# A minibinder against a Bacteroidota SDR family oxidoreductase

This site on a Bacteroidota SDR family oxidoreductase posed a problem of mixed chemistry: aromatic and aliphatic side chains lay among charged groups and exposed loop backbone. A 65-residue minibinder had to cover the greasy parts without stranding the polar ones.

Target: MKKRILLFGANSFVAKEFISSCRDRYEVVPVYRNNPAPALNLDFTDSSAIAGFTAALEGTFSDLVFLQGINPSMGVKDITEEHFLRMMKVNLSTPVLLLAAMQDKIETGGSVVMVSSVAKRKGSYDPSYAAAKAGLTGLMLSLANGYPALRFNLVSLGLVEGSPVFNGMTDDFRARHAARMQNGTFIKASNVVSVIAQLIDNENLNRTDIAIDGGYN

Starting binder: GFEELLKEFEKSDNGDAASVMKLGKKLEDKYKEAEKKGDKEEAEKFRKLLERYEKKAAEVLENII

Folding the sequences together gives this model.
């Protein structure tokens, strides 16, 4: 019997790989930001939409996977309070609100996977992005304390080949990032998905953060 | 064309990383296009603009991930 996975951020590059490579392994229910009907949508900038979203969900889910994230990158000297709070909402706090609103729709013994970044330990051009991603560790541990029937884990990503950020870079900037890894190899979405699937299926993985960043220094 | 992208580059600002990030691949593609056509004058214009872009954008793009 297949696990039923609620996948947030389904428009993301990694999410597309997850859906494609795991279609025979899981029943994946994708959540988009603003796809045409009949797509299931939730805009993480709009917390007032959570109640309606959860009321419309059918059945229960074994696992939740949060792949959404934004990095419009506002520089340190230009950060506004509005930008900072928006970044916190999308990249950090909305999973908390969702879990509270839908806890009766999550099966006992299930799990939650969230996505952090190498920025949590290296910083980022946008300090709100780095702060949000760093905050996921504390958030994960607090959620695990509050929902002891569930497992909570992170994956922390480096630069994923084929991602919008990667695709926007010149060859020179890609090379600068490659030089910060021992083998010069960018992160493959398929390898990220492989780890996420292990976190879903392995009941002994709990409260952990798996770095998939090629040893990025 | 070149004049349009030059204006976009001059308006780009590291304080708005999106303005910087959307230019790199565009400029590189135009440079490669000009080289493929054998248009040496156009290729040199984009090569010089790419050099300016890479110097300007380094702080953002080296620290984006």
């Amino acid at each position: 019997m297949k696990k039923r996975i609620l996948l947030f951020g389904a428009n993301s590059f990694v999410a597309k790989e997850f859906i494609s490579s795991c279609r025979d392994r899981y029943e994946v229910v994708p959540v988009y930001r603003n796809n045409p009907a009949p797509a299931l949508n939730l805009d993480f900038t709009d917390s007032s939409a959570i109640a309606g979203f959860t009321a419309a969900l059918e059945g229960t889910f074994s696992d939740l996977v949060f792949l959404q994230g934004i990095n419009p990158s506002m520089g340190v000297k230009d950060i506004t309070e509005e930008h900072f709070l928006r970044m916190m909402k999308v990249n950090l706090s909305t999973p908390v609100l969702l879990l509270a609103a839908m806890q009766d729709k999550i099966e006992t013994g299930g799990s939650v996977v969230m996505v952090s970044s190498v920025a949590k330990r290296k910083g980022s051009y946008d300090p709100s992005y780095a702060a949000a991603k760093a905050g996921l560790t504390g958030l994960m541990l607090s959620l695990a304390n509050g929902y002891p029937a569930l497992r909570f884990n992170l994956v922390s990503l480096g630069l994923v080949e084929g991602s919008p950020v990667f695709n926007g870079m010149t060859d020179d900037f890609r090379a600068r990032h490659a030089a910060r890894m021992q083998n010069g190899t960018f992160i493959k979405a398929s390898n990220v998905v492989s780890v996420i699937a292990q976190l879903i299926d392995n009941e002994n993985l709990n409260r952990t953060d798996i770095a998939i960043d090629g040893g990025y220094n | 064309g070149f004049e349009e992208l030059l204006k976009e580059f001059e308006k780009s600002d590291n304080g708005d990383a999106a303005s910087v990030m959307k230019l790199g691949k565009k400029l590189e593609d135009k440079y490669k296009e000009a080289e493929k056509k054998g248009d040496k004058e156009e290729a040199e214009k984009f090569r010089k603009l790419l050099e300016r872009y890479e110097k300007k954008a380094a702080e953002v793009l080296e620290n984006i991930i």

All structures and binding effects here were model predictions, not experimental findings. Each variant was built on the incumbent, the best design so far. Residues numbered up to 65 are the binder's, and higher numbers are the target's.

## The loop before helix 2 and the face of helix 3

The first variant combined G15K, D16N and E59Y. Loop residues Gly15 and Asp16 barely reached the target, while Glu59 in helix 3 lay against target Tyr125. According to the structural model, binding increased greatly, making this the incumbent. The loop contacts stayed faint, Tyr59 met Tyr125, and Met21 gained target Gly168. Aromatic packing may have helped, though no mutation was isolated.

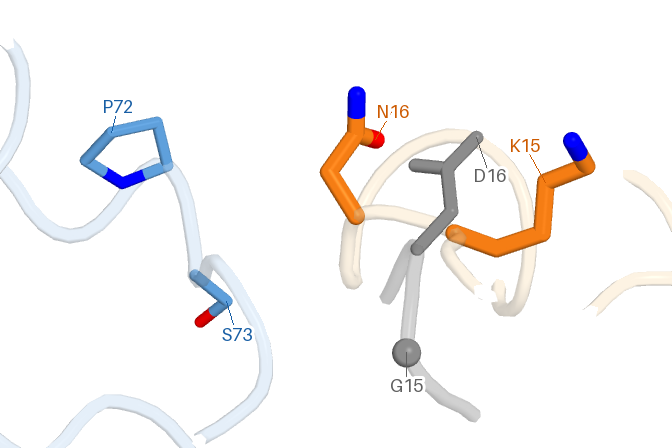
G15K and D16N near target Pro72 and Ser73, with the old binder laid onto the new pose (old side chains gray, new orange, target blue). Only one of the repeated predictions is pictured each time, with dashes for its possible hydrogen bonds; a bond that most other predictions lack is treated as absent in the text.

Next came E54L, A57D and I65T. Glu54 and Ala57 touched target Phe173, and the terminal Ile65 nestled among Leu159, His177 and Tyr216. Per the run, predicted binding was badly compromised, and no reliable pose emerged. Putting polar groups into two hydrophobic contacts was a plausible cause.

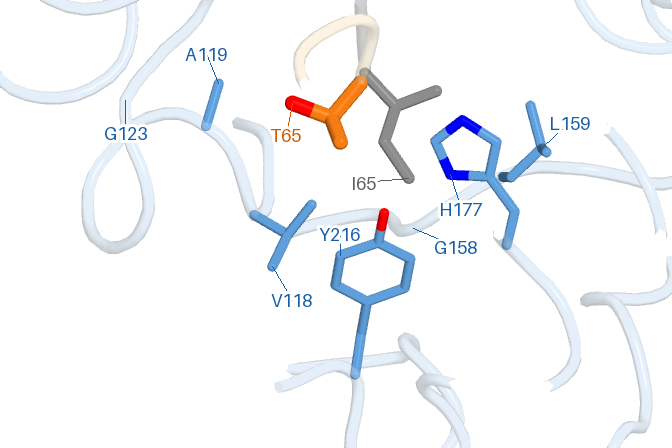
I65T with target Val118, Leu159, His177 and Tyr216.

N14K and K25E changed a loop residue with no stable contact and a helix 2 lysine resting on target Gly168, near Arg174. Predicted binding deteriorated sharply. Lys14 made a backbone hydrogen bond to Tyr125, but Glu25 held no steady contact and Tyr53 left Phe173. Swapping away a like charge beside Arg174 apparently did not make up for lost packing.

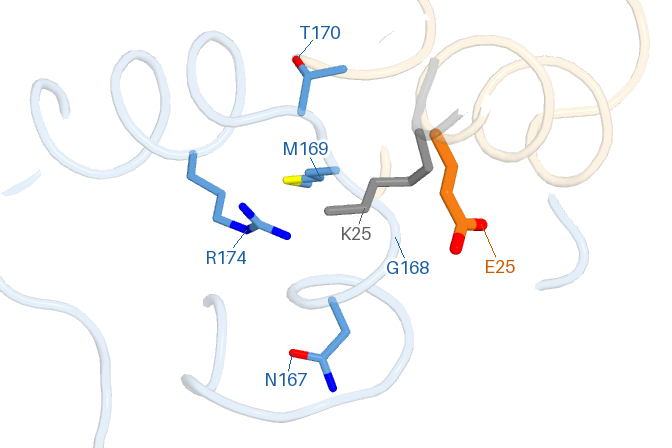
K25E near target Gly168 and Arg174.

F46Y and E54N altered a noncontacting phenylalanine and the glutamate lying against target Phe173 and the similarly charged Asp172. In this binder, the pair did not appreciably alter predicted binding, so the incumbent stayed. Asn54 hydrogen-bonded to Asp172, a gain perhaps offset by Ile64 losing its backbone bond to Asn71.

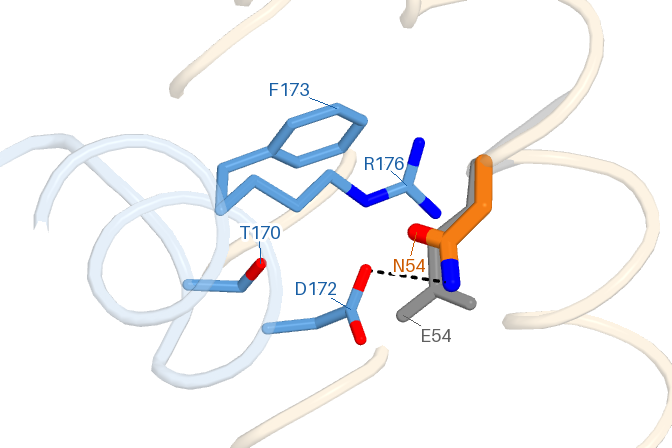
E54N beside target Asp172 and Phe173.

D13S, K15S and M21L were tried together. Asp13 had no steady partner, Lys15 grazed target Ser73 and Tyr125, and Met21 covered Val165 and Gly168. The predicted outcome was a large loss. Ser15 reached Asp78 and Tyr125, Leu21 traded Val165 for Met169, and both Tyr53 and Ala57 left Phe173. Branched leucine may have seated the helices differently from flexible methionine.

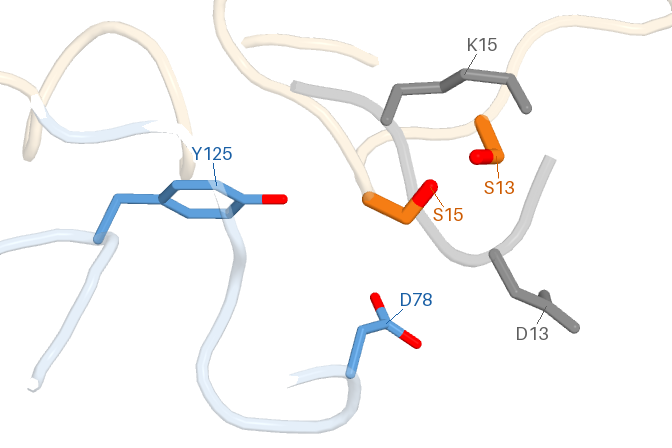
K15S and D13S with target Asp78 and Tyr125.

## The stretch around target Phe173

E54H and L61I changed two helix 3 residues touching Phe173, with Glu54 still beside Asp172. The pair appeared to improve predicted binding and became the incumbent. His54 hydrogen-bonded to target Thr170 while contacting Asp172 and Phe173. Ile61 kept the backbone bond to His177 and added Met169. Relieved repulsion and broader packing could both have contributed.

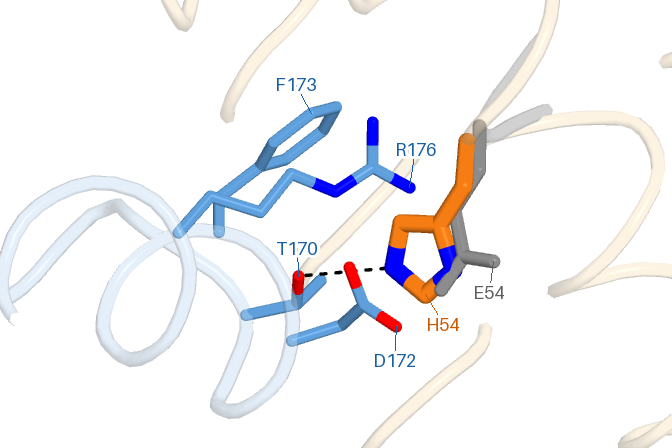
E54H with target Thr170, Asp172 and Phe173.

K25R and E62V replaced the lysine on target Gly168 and a glutamate that touched Phe173 and formed a salt bridge with Arg176. According to the structural model, binding was essentially unaffected, and neither was kept. Arg25 bonded to the backbone of Asn167 and Met169, while Val62 retained only Phe173. The new bonds may have balanced the lost salt bridge.

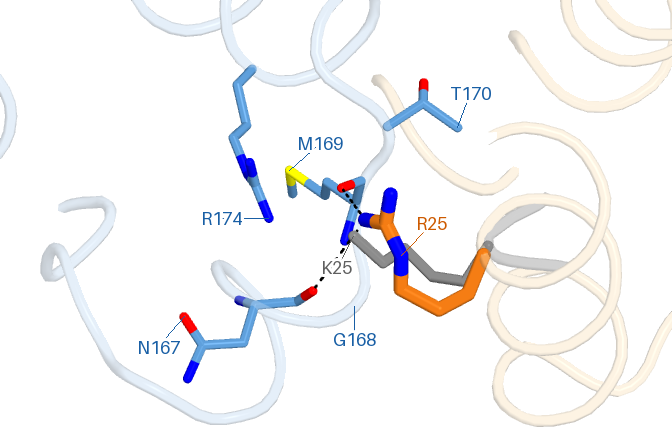
K25R near target Asn167, Met169 and Arg174.

A17Y and E28D both fell in helix 2, where Ala17 sat against target Tyr125 and Glu28 touched Thr170 and bonded to the Asp171 backbone. Per the run, predicted binding suffered heavily. Tyr17 met Ser73 and Val165 instead, and Asp28 retained only an unfavorable closeness to Asp171. Aspartate was probably too short for the bond, and tyrosine possibly too bulky.

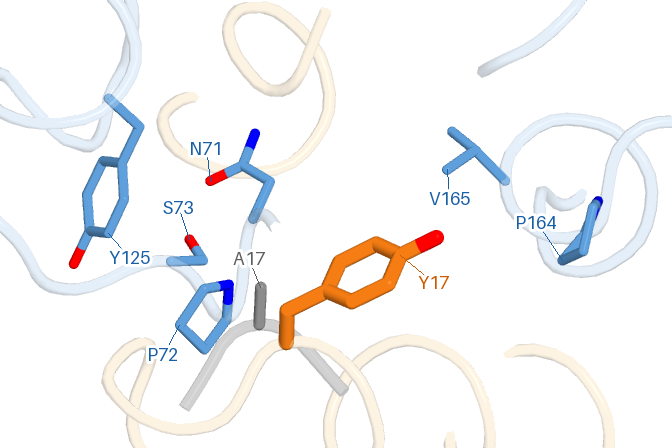
A17Y among target Ser73, Tyr125 and Val165.

H54F, Y59R and V60I replaced the histidine bonded to target Thr170 and two residues lying on Tyr125. Modelled binding deteriorated severely, leaving no dependable pose. Phenylalanine could not supply histidine's hydrogen bond and arginine removed an aromatic ring, but the blame could not be apportioned.

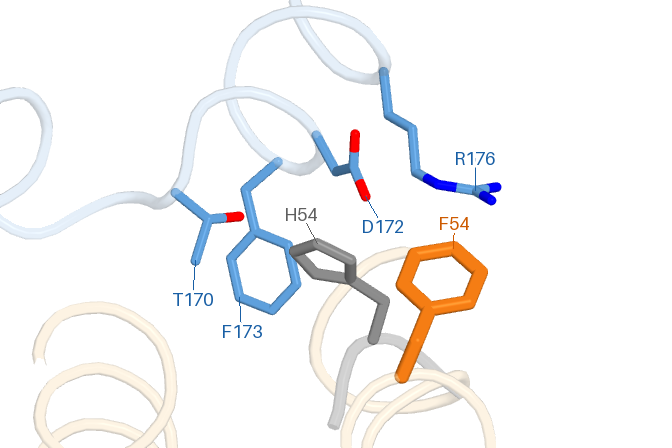
H54F with target Thr170, Asp172 and Phe173.

H54G, I61H and E62T changed three residues around target Phe173, which also engaged Thr170, Met169 and Arg176, respectively. In this binder, they greatly reduced predicted binding. Gly54 made only a backbone bond to Arg176, His61 kept isoleucine's partners, and Thr62 scarcely reached the target. Thinner coverage of Phe173 and a helix-destabilizing glycine were plausible causes.

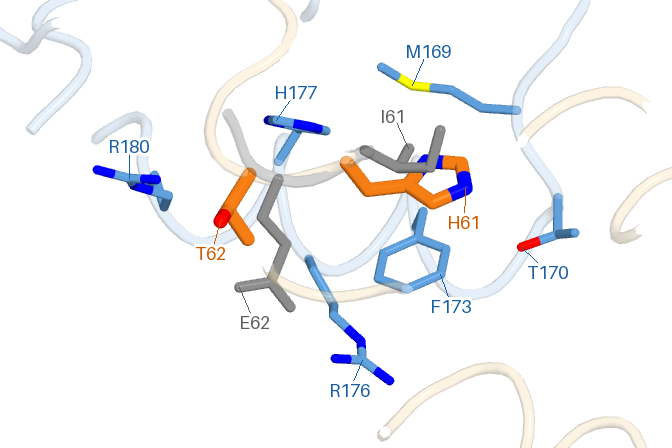
I61H and E62T near target Met169, Phe173, Arg176 and His177.

E28D returned with Y53L and A58G. Glu28 held the target's Asp171 backbone, while Tyr53 and Ala58 bordered Phe173. The computed outcome for engagement was a large loss, with no trustworthy pose. Every side chain had shrunk, presumably weakening both contacts.

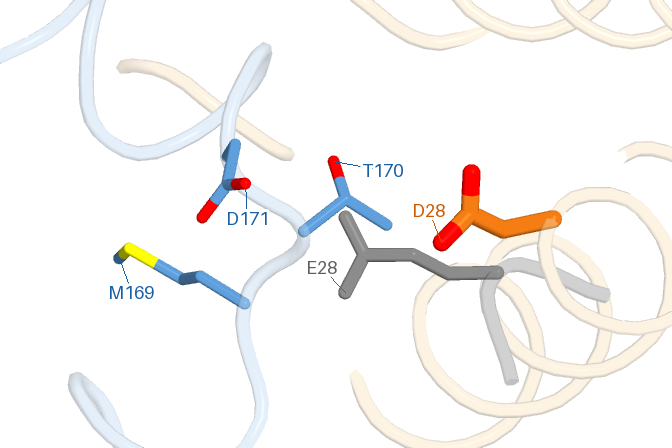
E28D beside target Thr170 and Asp171.

## Target Tyr125 and the binder's tail

N14L and V60P changed a loop residue lacking a steady partner and a helix 3 valine against target Tyr125. The pair appeared to improve modelled binding and became the incumbent. Pro60 stayed on Tyr125, and the Leu14 backbone bonded to it. Lys15 gained a backbone bond to Gly75, while Asn16 bonded to the Pro72 backbone and touched Met74. Proline usually disrupts helices, but near this helix's end it may have helped the loop settle against the target.

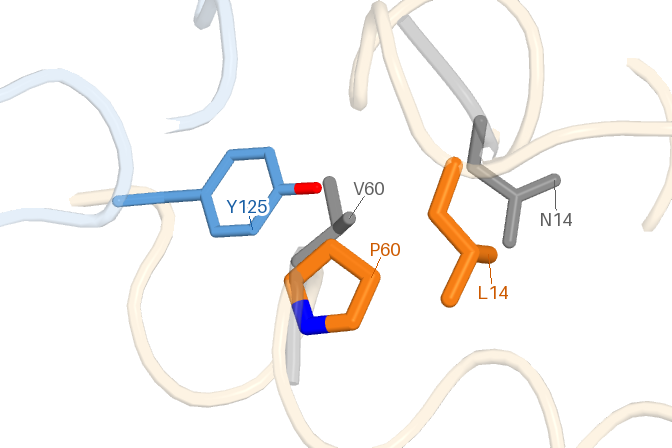
V60P and N14L with target Tyr125.

L14Q and I65L followed. Leu14 bonded to target Tyr125 through its backbone, and Ile65 sat among Val118, Leu159, His177 and Tyr216. According to the structural model, binding was about unchanged, and the incumbent stood. Both replacements kept those contacts, suggesting that position 14 worked through its backbone and that either aliphatic isomer fitted at 65.

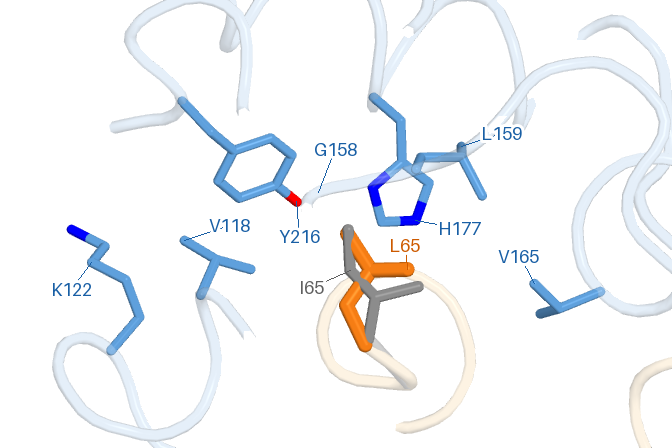
I65L among target Val118, Leu159, His177 and Tyr216.

## The packing faces of the helices

G24K and Y59M replaced a helix 2 glycine just brushing target Thr170 and the tyrosine on Tyr125. Per the run, predicted binding fell drastically, and no convincing pose remained. Lysine may have crowded the target, or methionine may have been a poor substitute for the ring.

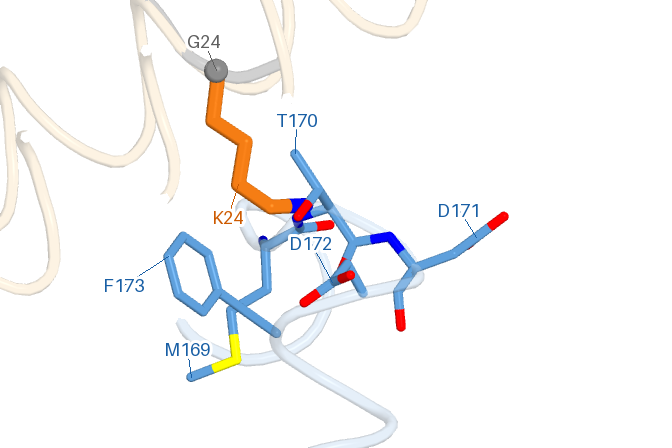
G24K near target Thr170, Asp171 and Phe173, with the variant laid onto the earlier design's pose.

Y53F, H54N and P60V altered two residues on target Phe173 and the proline on Tyr125. Predicted binding deteriorated markedly. The packing partners persisted, but Asn54 lacked the Thr170 bond, and the loop lost Pro72, Met74 and Gly75. Those loop contacts had arrived with proline and now left with it, supporting a role for Pro60 without isolating it.

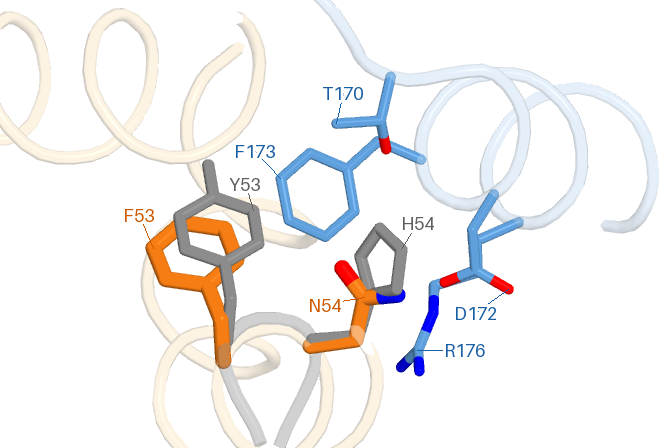
H54N and Y53F with target Thr170, Asp172 and Phe173.

L6K and K22R changed residues in helices 1 and 2 that had no stable target contact. In this binder, they did not noticeably alter predicted binding and were not kept. Neither new side chain engaged the target, which probably explained the tolerance.

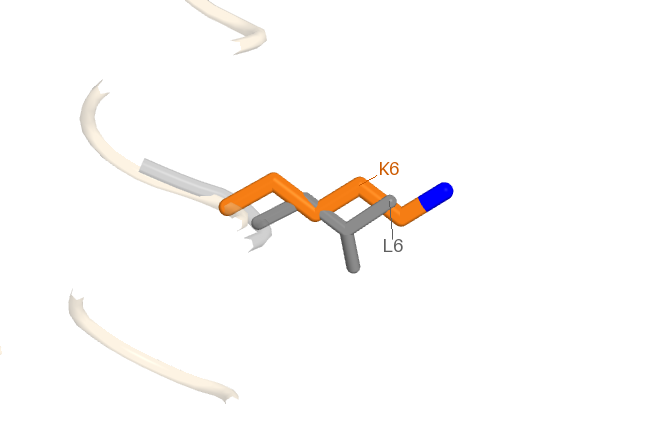
L6K, with no target residue close enough to be drawn.

## What the target wanted

The best design carried N14L, G15K, D16N, E54H, E59Y, V60P and L61I, and was predicted to bind far better than the starting one.

Final binder: GFEELLKEFEKSDLKNAASVMKLGKKLEDKYKEAEKKGDKEEAEKFRKLLERYHKKAAYPIENII

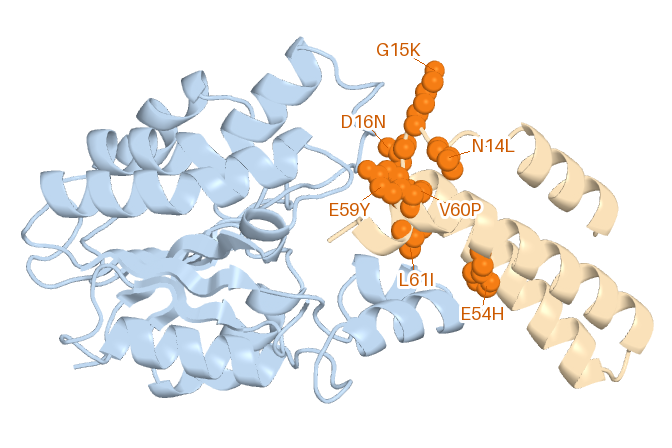
The final complex, with the target pale blue, the binder pale orange and side chains differing from the start as orange spheres.

Although every variant changed several positions, the predictions favored surrounding target Phe173 with Tyr53, Ala57, Ile61 and a hydrogen-bonding His54. At target Tyr125 they favored aromatic Tyr59, compact Pro60 and small Ala17, with binder residues 14 to 17 bonding to the target's loops. Position 65 suited isoleucine or leucine. Helix 2 did best with flexible Met21, tiny Gly24, lysine or arginine at 25, and a glutamate at 28 long enough to reach the Asp171 backbone.

The predictions argued against shortening Glu28, removing the ring at 59, adding bulk at 17 or 24, placing acids at 25 or 57, making 65 polar, and putting glycine or a purely hydrophobic side chain at 54.